A glutamine on one of the target's helices is the landmark of this site, sitting where the nanobody's CDR3 loop meets a surface of helices, strands and loops. The target is EEF1A lysine methyltransferase 3 from flowering plants (Mesangiospermae), possibly just one domain of it. All structures and binding outcomes here are computed predictions, and none comes from an assay.

Target sequence: MVAGESDEDETDPMKVLLPDEPEVEKRLTSADEDAQKQRLQDNHIHSIDTTVVIRQLPSQGLSFQLWPAATTLVTLLDQLRSHPTNSPLSPILSALSNGQDHRPLRILELGSGTGLVGIVAAATLSANVTVTDLPHVIPNLQFNVQMNSHIWGPHGGTVEVAPLRWGEADDVELIGREFDLILASDVVYHDHLYDPLLQTLRMLMGLEGADNKKMMFVMAHLRRWKKESAFFRKAKKLFQVETLHVDRPTQGSRVGVVTYSFRGKSQNFE

Starting nanobody: EVQLVESGGGLVQAGGSLRLSCVASGITSFSAYVAWYRQPPGNERDWVATIKGDKGLYADSVKGRFTVSRDNAKNTLYLQMNSLEPEDTATYYCWDNYLVIWGQGTLVTVSS

This is the structural model for those sequences.
């Protein structure tokens, strides 16, 4: 018996993106709450000359912070609006268009966290966006959506907030399935969530049916752990997965953010 | 001024029932999504239930025991809590996506 040498890089990129010690939620006293409870981050969107302001609550967990893959999607959306012929996202929009639909694009974001990507998508694409996360994330997500409500309206977009637990058919039924595009950033990290995430995508995209619905999933992802390869192996059984864009690695990371498209193997007539 | 006022809390024996109410004032209606959260003593706020239209979603810990409902004519959200357990002891809050505020909450204490 020979031990495999096929271990993928076991580099721990989380040191670049997370604190040096395990994240621990702690309760703040009232005095500490003023000093440490929140961080506001300005995110300038060049194509619409507007700043999206995001409240982060770092002590409350991962879904209350901004991560690099979200920044990648925001940059791609901003670039698409400014220079559509040079954008990695233009083929996605072309694939979703058939020249017969004049309605706004309908977008669902999975694992929206602070809401930055969905807010920007609504404005830059003039889209009707539903942003989602776990129920305990919803209050901060809605706060950020409300705080930025002036941003998408002038561009004809909308933003709605809904709870969505992955793998729960009841949650999908409540939200509905009337979307053209599903977005996510940095949603592949806990391996016990890989199957629930894929099941959610199957339900939303109708992968058992043979309808002619042109729905795509676009995900930005920073590879952090070897185990994440299992997600992609499972996904490729259900989807055609293509690389749309690769960012350069940042300092302290061996890889850059990669943006992928996923489409059901039987959904595309193009 | 827009307010959310929770009521109906109190002390109850394990196995008992309570019905909580949340009244919104200063608005004409709740948003499409309205929810109950709870904060156990010394702990973080947890989700309990969300309602849209007449359909409710529930946390696993309360599914089958709690029922969320709304009366749009009265701008009132309800939480029917049955088969209460000591672990249900918490301050209960309602949340409306449109209002983006918390009320004072209503304390539920379940004694063994």
């Amino acid at each position: 018996m020979v031990a495999g040498e096929s271990d993928e890089d076991e580099t721990d990129p989380m040191k670049v993106l997370l604190p040096d010690e395990p994240e621990v939620e702690k309760r703040l006293t009232s005095a500490d709450e003023d000093a440490q409870k929140q961080r506001l981050q300005d995110n300038h969107i060049h194509s619409i000359d507007t700043t999206v302001v995001i409240r982060q609550l770092p002590s409350q967990g991962l879904s209350f912070q901004l991560w690099p893959a979200a920044t990648t999607l925001v940059t791609l959306l901003d670039q698409l609006r400014s220079h559509p012929t040079n954008s990695p996202l233009s083929p996605i929009l072309s694939a979703l268009s058939n020249g017969q639909d004049h309605r706004p694009l309908r977008i669902l974001e999975l694992g929206s966290g602070t809401g930055l990507v969905g807010i920007v998508a609504a404005a830059t694409l003039s889209a009707n966006v539903t942003v989602t996360d776990l129920p305990h994330v919803i209050p901060n997500l809605q706060f950020n959506v409300q705080m930025n409500s002036h941003i998408w309206g002038p561009h004809g977009g909308t933003v709605e907030v809904a709870p969505l637990r992955w793998g729960e058919a009841d949650d999908v039924e409540l939200i509905g399935r009337e979307f053209d595009l599903i977005l996510a950033s940095d949603v592949v990290y806990h391996d016990h969530l890989y199957d629930p995430l894929l099941q959610t995508l199957r339900m939303l995209m109708g992968l058992e049916g043979a309808d002619n619905k042109k729905m795509m999933f676009v995900m930005a992802h920073l590879r952090r752990w070897k185990k994440e390869s299992a997600f992609f192996r499972k996904a490729k059984k259900l989807f055609q997965v293509e690389t749309l864009h690769v960012d350069r690695p940042t300092q302290g990371s061996r890889v850059g953010v990669v943006t992928y498209s996923f489409r059901g193997k039987s959904q595309n007539f193009e | 001024e827009v307010q959310l006022v929770e009521s109906g809390g109190g002390l109850v024996q394990a196995g008992g029932s309570l019905r909580l109410s949340c009244v919104a004032s200063g608005i004409t209606s709740f948003s499409a999504y309205v929810a109950w959260y709870r904060q156990p003593p010394g702990n973080e706020r947890d989700w309990v239930a969300t309602i849209k239209g007449d359909k409710g979603l529930y946390a696993d810990s309360v599914k089958g025991r709690f029922t969320v409902s709304r009366d749009n004519a009265k701008n009132t959200l309800y939480l029917q809590m049955n088969s209460l357990e000591p672990e249900d002891t918490a301050t209960y809050y309602c949340w409306d996506n449109y209002l983006v505020i918390w009320g004072q909450g209503t304390l539920v204490t379940v004694s063994s």

Residues are numbered sequentially along each chain, not by an antibody scheme. The landmark is the target's Gln142, whose helix also carries Pro135, Ile138, Pro139, Phe143 and Gln146. Nearby lie a strand running from Glu160 to Pro163 and a second helix bearing Asp170, Asp171 and Leu174. Each variant is compared with the parent sequence, meaning the best design so far.

## Variant 1: Y98F

With Y98F, the nanobody is expected to bind about as well as the parent sequence. Tyr98 in CDR3 only grazes the target's Gln146, and phenylalanine does the same. The lost hydroxyl has no evident partner, and the parent stays unchanged.

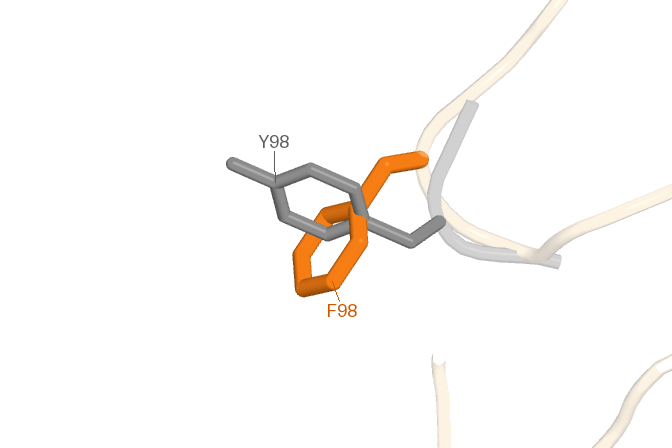
Y98F is shown with the old side chain in gray and the new in orange, while target residues, blue in these close-ups, are too distant to appear. The close-ups each come from a single predicted structure, whose polar contacts are dashed; some don't hold up in repeat predictions, and the text doesn't count them.

## Variant 2: V100E

The V100E variant is expected to be a weaker binder. Val100 in CDR3 rests against the target's Gln142, Phe143 and Gln146, whereas glutamate keeps the glutamines but loses Phe143. The pose shifts, and the backbone of the binder's Asn97 no longer hydrogen-bonds to Gln142. A longer, charged side chain probably fits this partly nonpolar spot poorly.

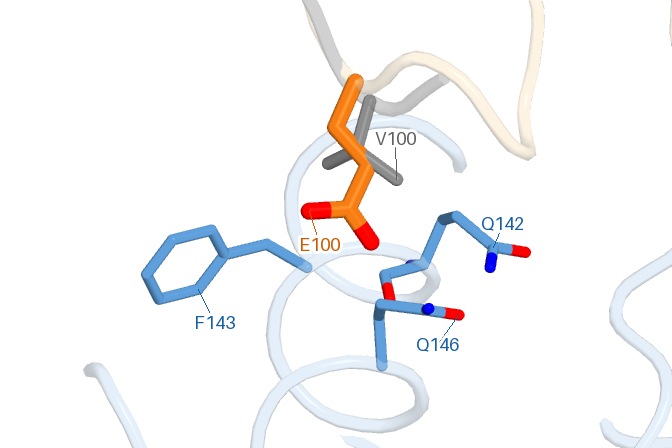
V100E is shown beside the target's Gln142, Phe143 and Gln146.

## Variant 3: Y33D

Y33D is expected to give a much weaker binder. Tyr33 in CDR1 lies against the target's Glu160, Ala162, Pro163 and Leu174, but with aspartate no reliable pose emerges. The replacement likely costs a broad packing surface while bringing a negative charge near Glu160.

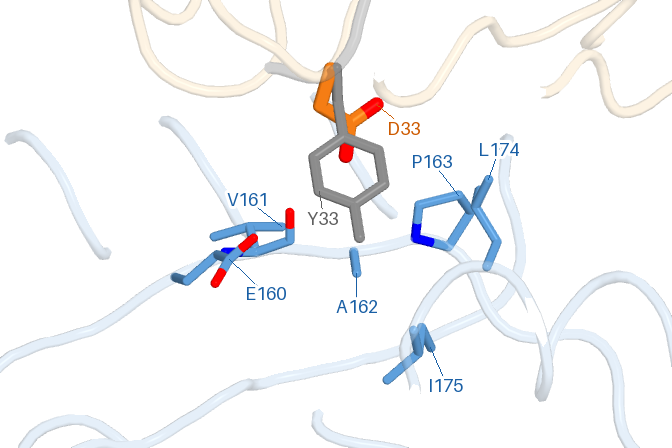
Y33D is laid onto the parent's pose, with target residues Glu160 to Pro163, Leu174 and Ile175.

## Variant 4: W95I

A weaker binder is expected from W95I. Trp95 in CDR3 covers the target's Pro139 and Gln142, while isoleucine makes no lasting contact. The binder's Asn97 also loses its packing on Gln142 and its hydrogen bond to the target's Val161 backbone. The large indole ring seems both to reach the helix and to support the neighboring loop.

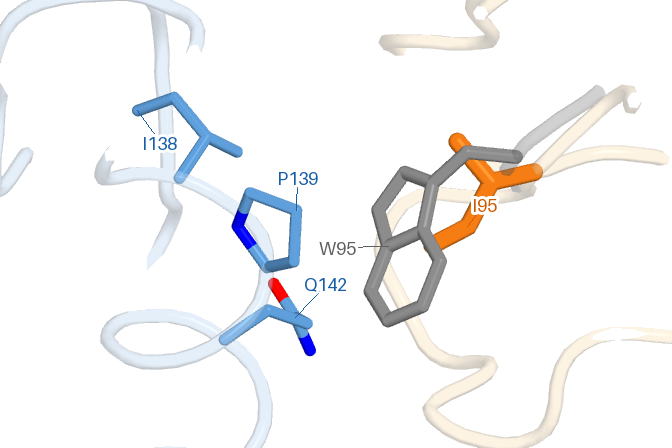
W95I is shown with the target's Ile138, Pro139 and Gln142.

## Variant 5: V100S

V100S is expected to leave binding about the same. Serine only brushes the target's Gln142, Phe143 and Gln146, against which valine sits snugly. Close packing here therefore appears dispensable, and a small polar group is tolerated. The parent keeps valine.

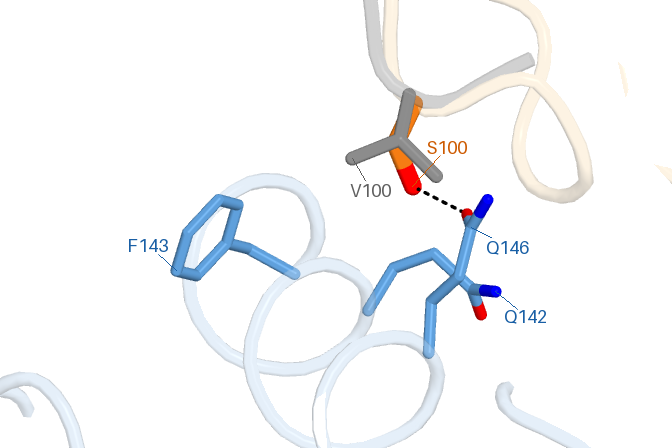
V100S is shown near the target's Gln142, Phe143 and Gln146.

## Variant 6: V100F

The nanobody carrying V100F is expected to be a much weaker binder. Like valine, phenylalanine contacts the target's Gln142, Phe143 and Gln146, so the partners alone do not explain the drop. Since serine is tolerated and glutamate is not, limited room is a plausible cause.

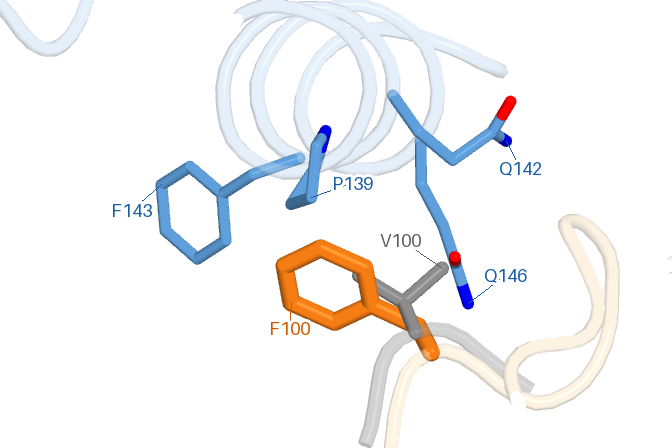
V100F is shown with the target's Pro139, Gln142, Phe143 and Gln146.

## Variant 7: N97Q

N97Q is expected to make a stronger binder. Asn97 in CDR3 packs against the target's Gln142, hydrogen-bonds to it through the binder's backbone, and bonds to the backbone of Val161. Glutamine keeps the Val161 bond, engages Gln142 with its side chain, and adds packing against the target's Ile138 and Val161. The binder's Trp95 now reaches Ile138 too.

The extra methylene apparently lets the amide bridge helix and strand. This variant becomes the parent sequence.

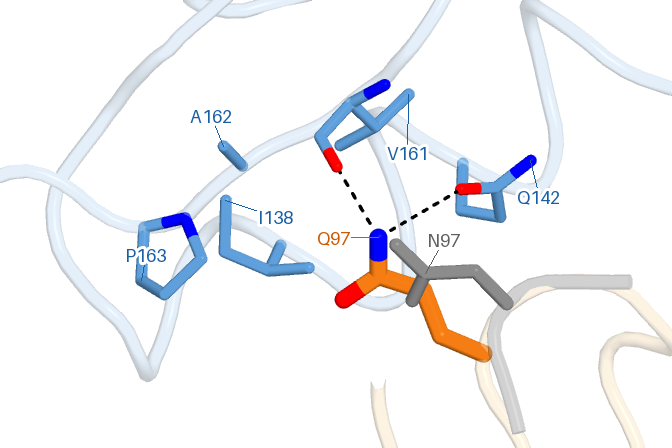
N97Q is shown among the target's Ile138, Gln142, Val161, Ala162 and Pro163.

## Variant 8: Q97L

With Q97L, a much weaker binder is expected. Leucine still lies against the target's Gln142 and Val161, but its side chain cannot form glutamine's hydrogen bonds, leaving only a bond from the binder's backbone to Gln142. Packing on the target's Ile138 disappears, and the binder's Val100 loses Gln146. Similar bulk seems insufficient without the polar tip.

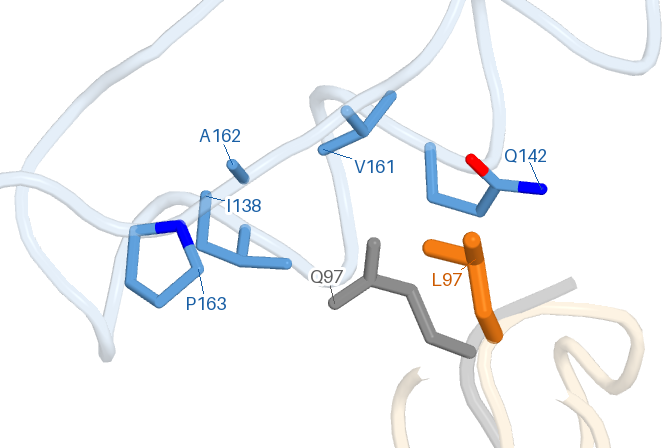
Q97L is shown with the target's Ile138, Gln142, Val161, Ala162 and Pro163.

## Variant 9: Y98W

The Y98W variant is expected to be a much weaker binder. In the current parent, the backbone of Tyr98 hydrogen-bonds to the target's Gln146, and tryptophan preserves this. The binder's Gln97 stops packing against the target's Val161. The larger ring may disturb the loop, though so small a contact change hardly explains the size of the effect.

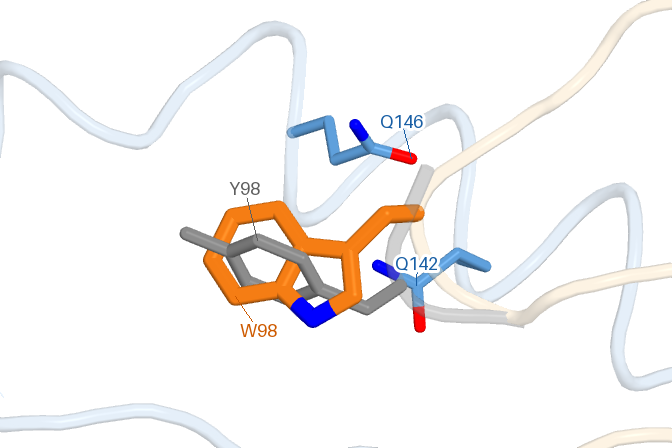
Y98W is shown next to the target's Gln142 and Gln146.

## Variant 10: L99N

A stronger binder is expected with L99N. Neither leucine nor asparagine at this CDR3 position touches the target consistently, and the binder's Gln97 even loses its packing against the target's Val161. The contacts therefore do not account for the gain. Asparagine may favor a suitable loop shape or tolerate solvent better. The parent sequence now carries N97Q/L99N.

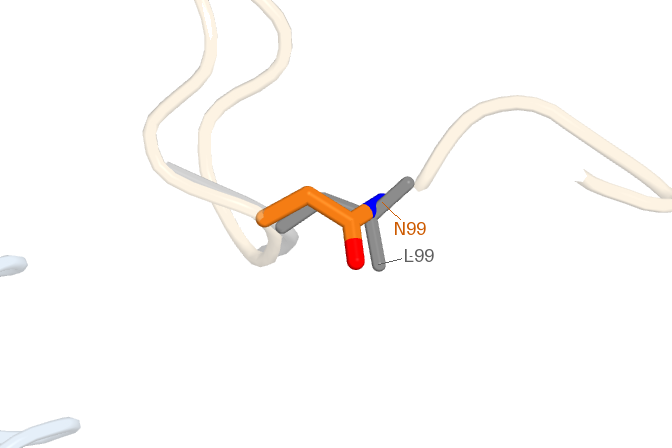
L99N is shown with no target residue close enough to be drawn.

## Variant 11: L57Q

L57Q is expected to yield a much weaker binder. Leu57 in CDR2 nestles against the target's Asp170, Asp171 and Leu174, while the glutamine variant has no dependable pose. Although the aspartates might suggest a polar partner, nonpolar packing against Leu174 and the aspartates' carbon atoms probably matters more.

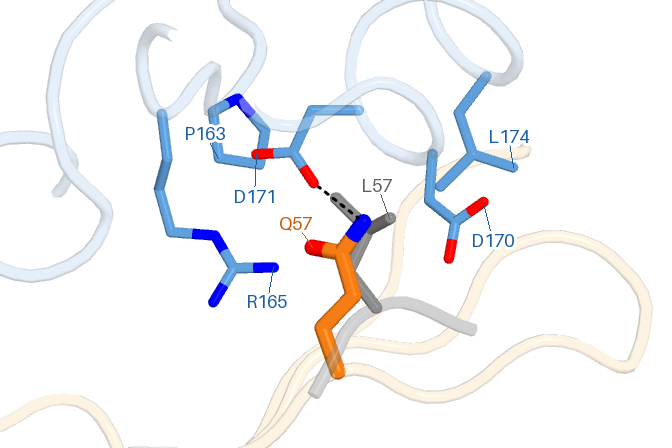
L57Q is shown with the target's Pro163, Arg165, Asp170, Asp171 and Leu174.

## Variant 12: Y98F

On the present parent, Y98F is expected to be a weaker binder. Tyr98 now packs against the target's Gln146 as well as bonding to it through the backbone, whereas phenylalanine merely skims Gln142 and Gln146. The bond does not involve the hydroxyl, so its loss is presumably indirect. This replacement was neutral earlier, perhaps because Tyr98 then had little contact to lose.

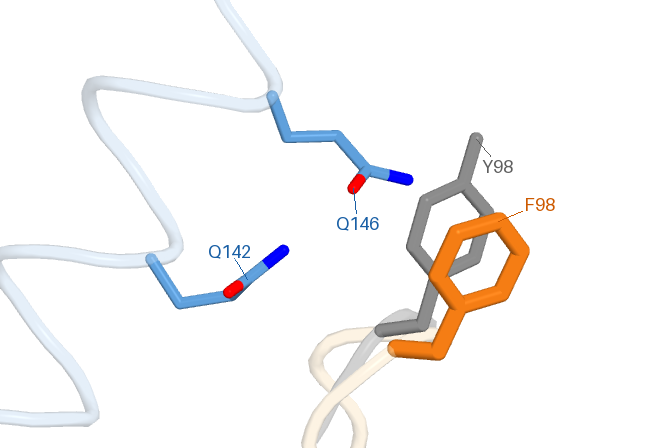
Y98F is shown alongside the target's Gln142 and Gln146.

## Variant 13: V100L

The expectation for V100L is a much weaker binder. Leucine retains valine's contacts with the target's Gln142 and Gln146 but misses Phe143. In addition, the binder's Trp95 loses its packing on Gln142, and Tyr98 its packing on Gln146. As with glutamate and phenylalanine, a side chain larger than valine seems to crowd this spot.

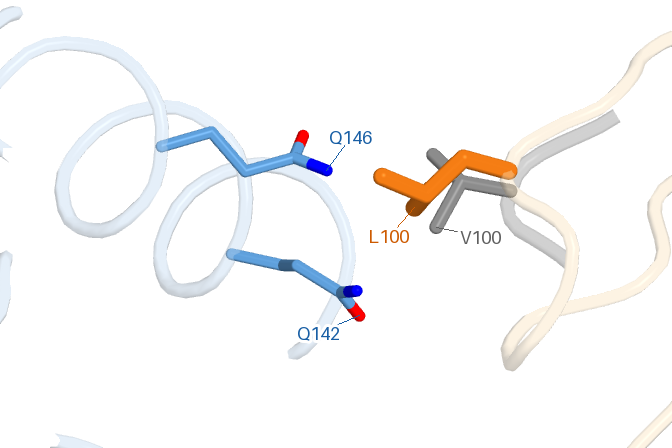
V100L is shown with the earlier binder laid onto the new pose, beside the target's Gln142 and Gln146.

## Variant 14: Q97T

Q97T is expected to produce a weaker binder. Threonine offers only a backbone hydrogen bond to the target's Gln142, giving up glutamine's packing and its side-chain bonds to Gln142 and Val161. It is polar but probably too short.

The binder's Trp95 also loses the target's Ile138, and Lys63 loses its salt bridge to Asp170. The binder's Lys52 gains a bond to the Leu174 backbone and Asp60 moves away from the like-charged Glu168, apparently without compensating.

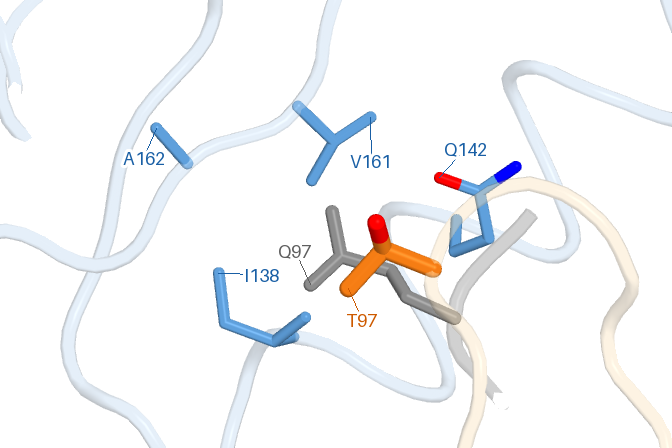
Q97T is shown with the target's Ile138, Gln142, Val161 and Ala162.

## Variant 15: Q97N

The reversion Q97N is expected to be a weaker binder. Asparagine keeps only the packing on the target's Gln142, without glutamine's hydrogen bonds or its contact with Ile138. The binder's Trp95 loses Ile138 as well, and Tyr98 lets go of Gln146. New CDR2 contacts, from Thr50 to the target's Pro163 and from Lys52 to the Leu174 backbone, seem not to offset this. The amide's reach again appears to matter.

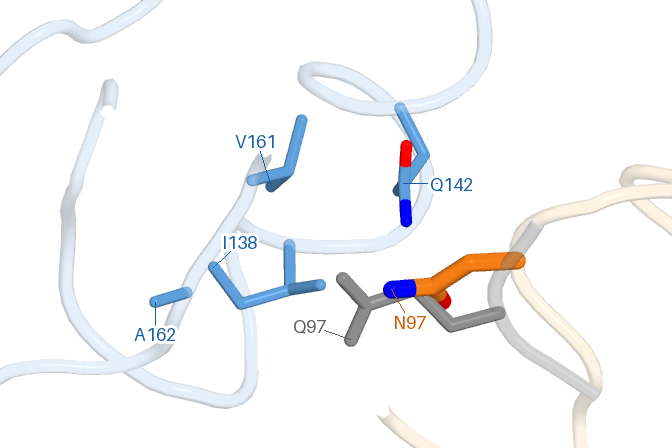
Q97N is shown among the target's Ile138, Gln142, Val161 and Ala162.

## Variant 16: Y98R

With Y98R, the nanobody is expected to be a weaker binder. Arginine keeps the backbone bond to the target's Gln146 but not tyrosine's packing, and the binder's Gln97 loses its hydrogen bond to Gln142. Farther away, the binder's Lys55 takes over from Lys63 as salt-bridge partner of the target's Asp170, and Lys52 bonds to the Leu174 backbone. Tyrosine may simply seat CDR3 better than the alternatives tried.

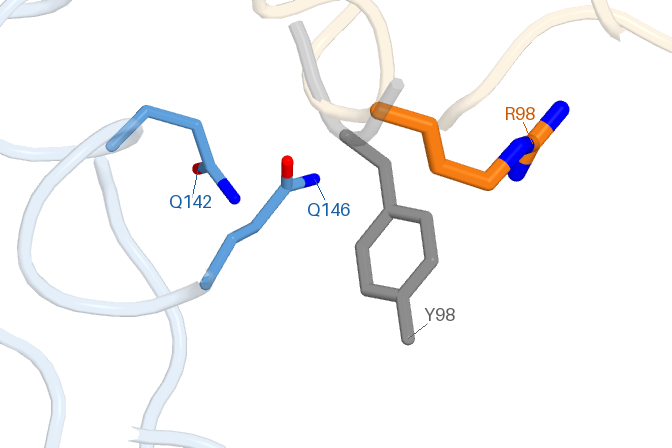
Y98R is shown near the target's Gln142 and Gln146.

## What the target asks of a binder

The best design overall is N97Q/L99N. It is expected to be a much stronger binder than the starting nanobody, and its interface is modelled with confidence.

Final sequence: EVQLVESGGGLVQAGGSLRLSCVASGITSFSAYVAWYRQPPGNERDWVATIKGDKGLYADSVKGRFTVSRDNAKNTLYLQMNSLEPEDTATYYCWDQYNVIWGQGTLVTVSS

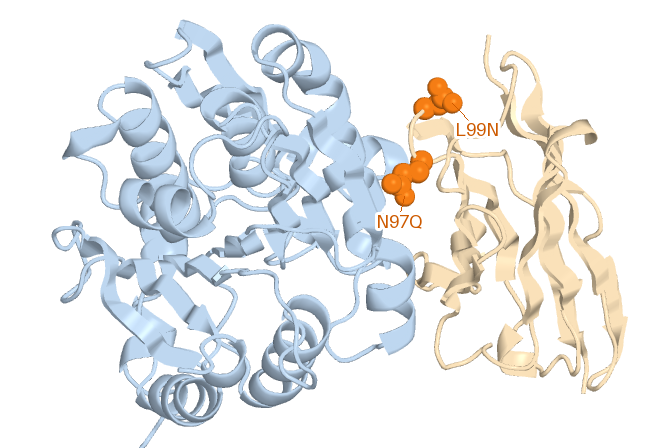
The whole final complex is shown with the target in pale blue, the binder in pale orange, and the side chains that differ from the start as orange spheres.

Around the target's Gln142, the predictions favor a well-fitted CDR3. Binder position 97 calls for glutamine, which is long enough to pack on Ile138 and polar enough to bond with Gln142 and the Val161 backbone. Trp95 supplies a broad ring over Ile138, Pro139 and Gln142, while tyrosine suits position 98 beside Gln146. Position 100 should stay small, as valine or serine. At position 99, asparagine is favored over leucine despite making no steady contact.

Beyond CDR3, the predictions favor keeping the binder's aromatic Tyr33 against the target's Ala162 and Pro163, and its nonpolar Leu57 against Asp170, Asp171 and Leu174. The framework residues Tyr37, Trp47, Lys63 and Trp102 also join the interface, as do Lys52, Lys55 and Tyr58 in CDR2, but their importance is untested.

The predictions argue against anything larger than valine at binder position 100, a short or nonpolar side chain at 97, a smaller one at 95, and exchanging Tyr98. Above all, they argue against turning the packing residues at 33 and 57 into acidic or polar ones, since the replacement tried at each leaves no reliable pose.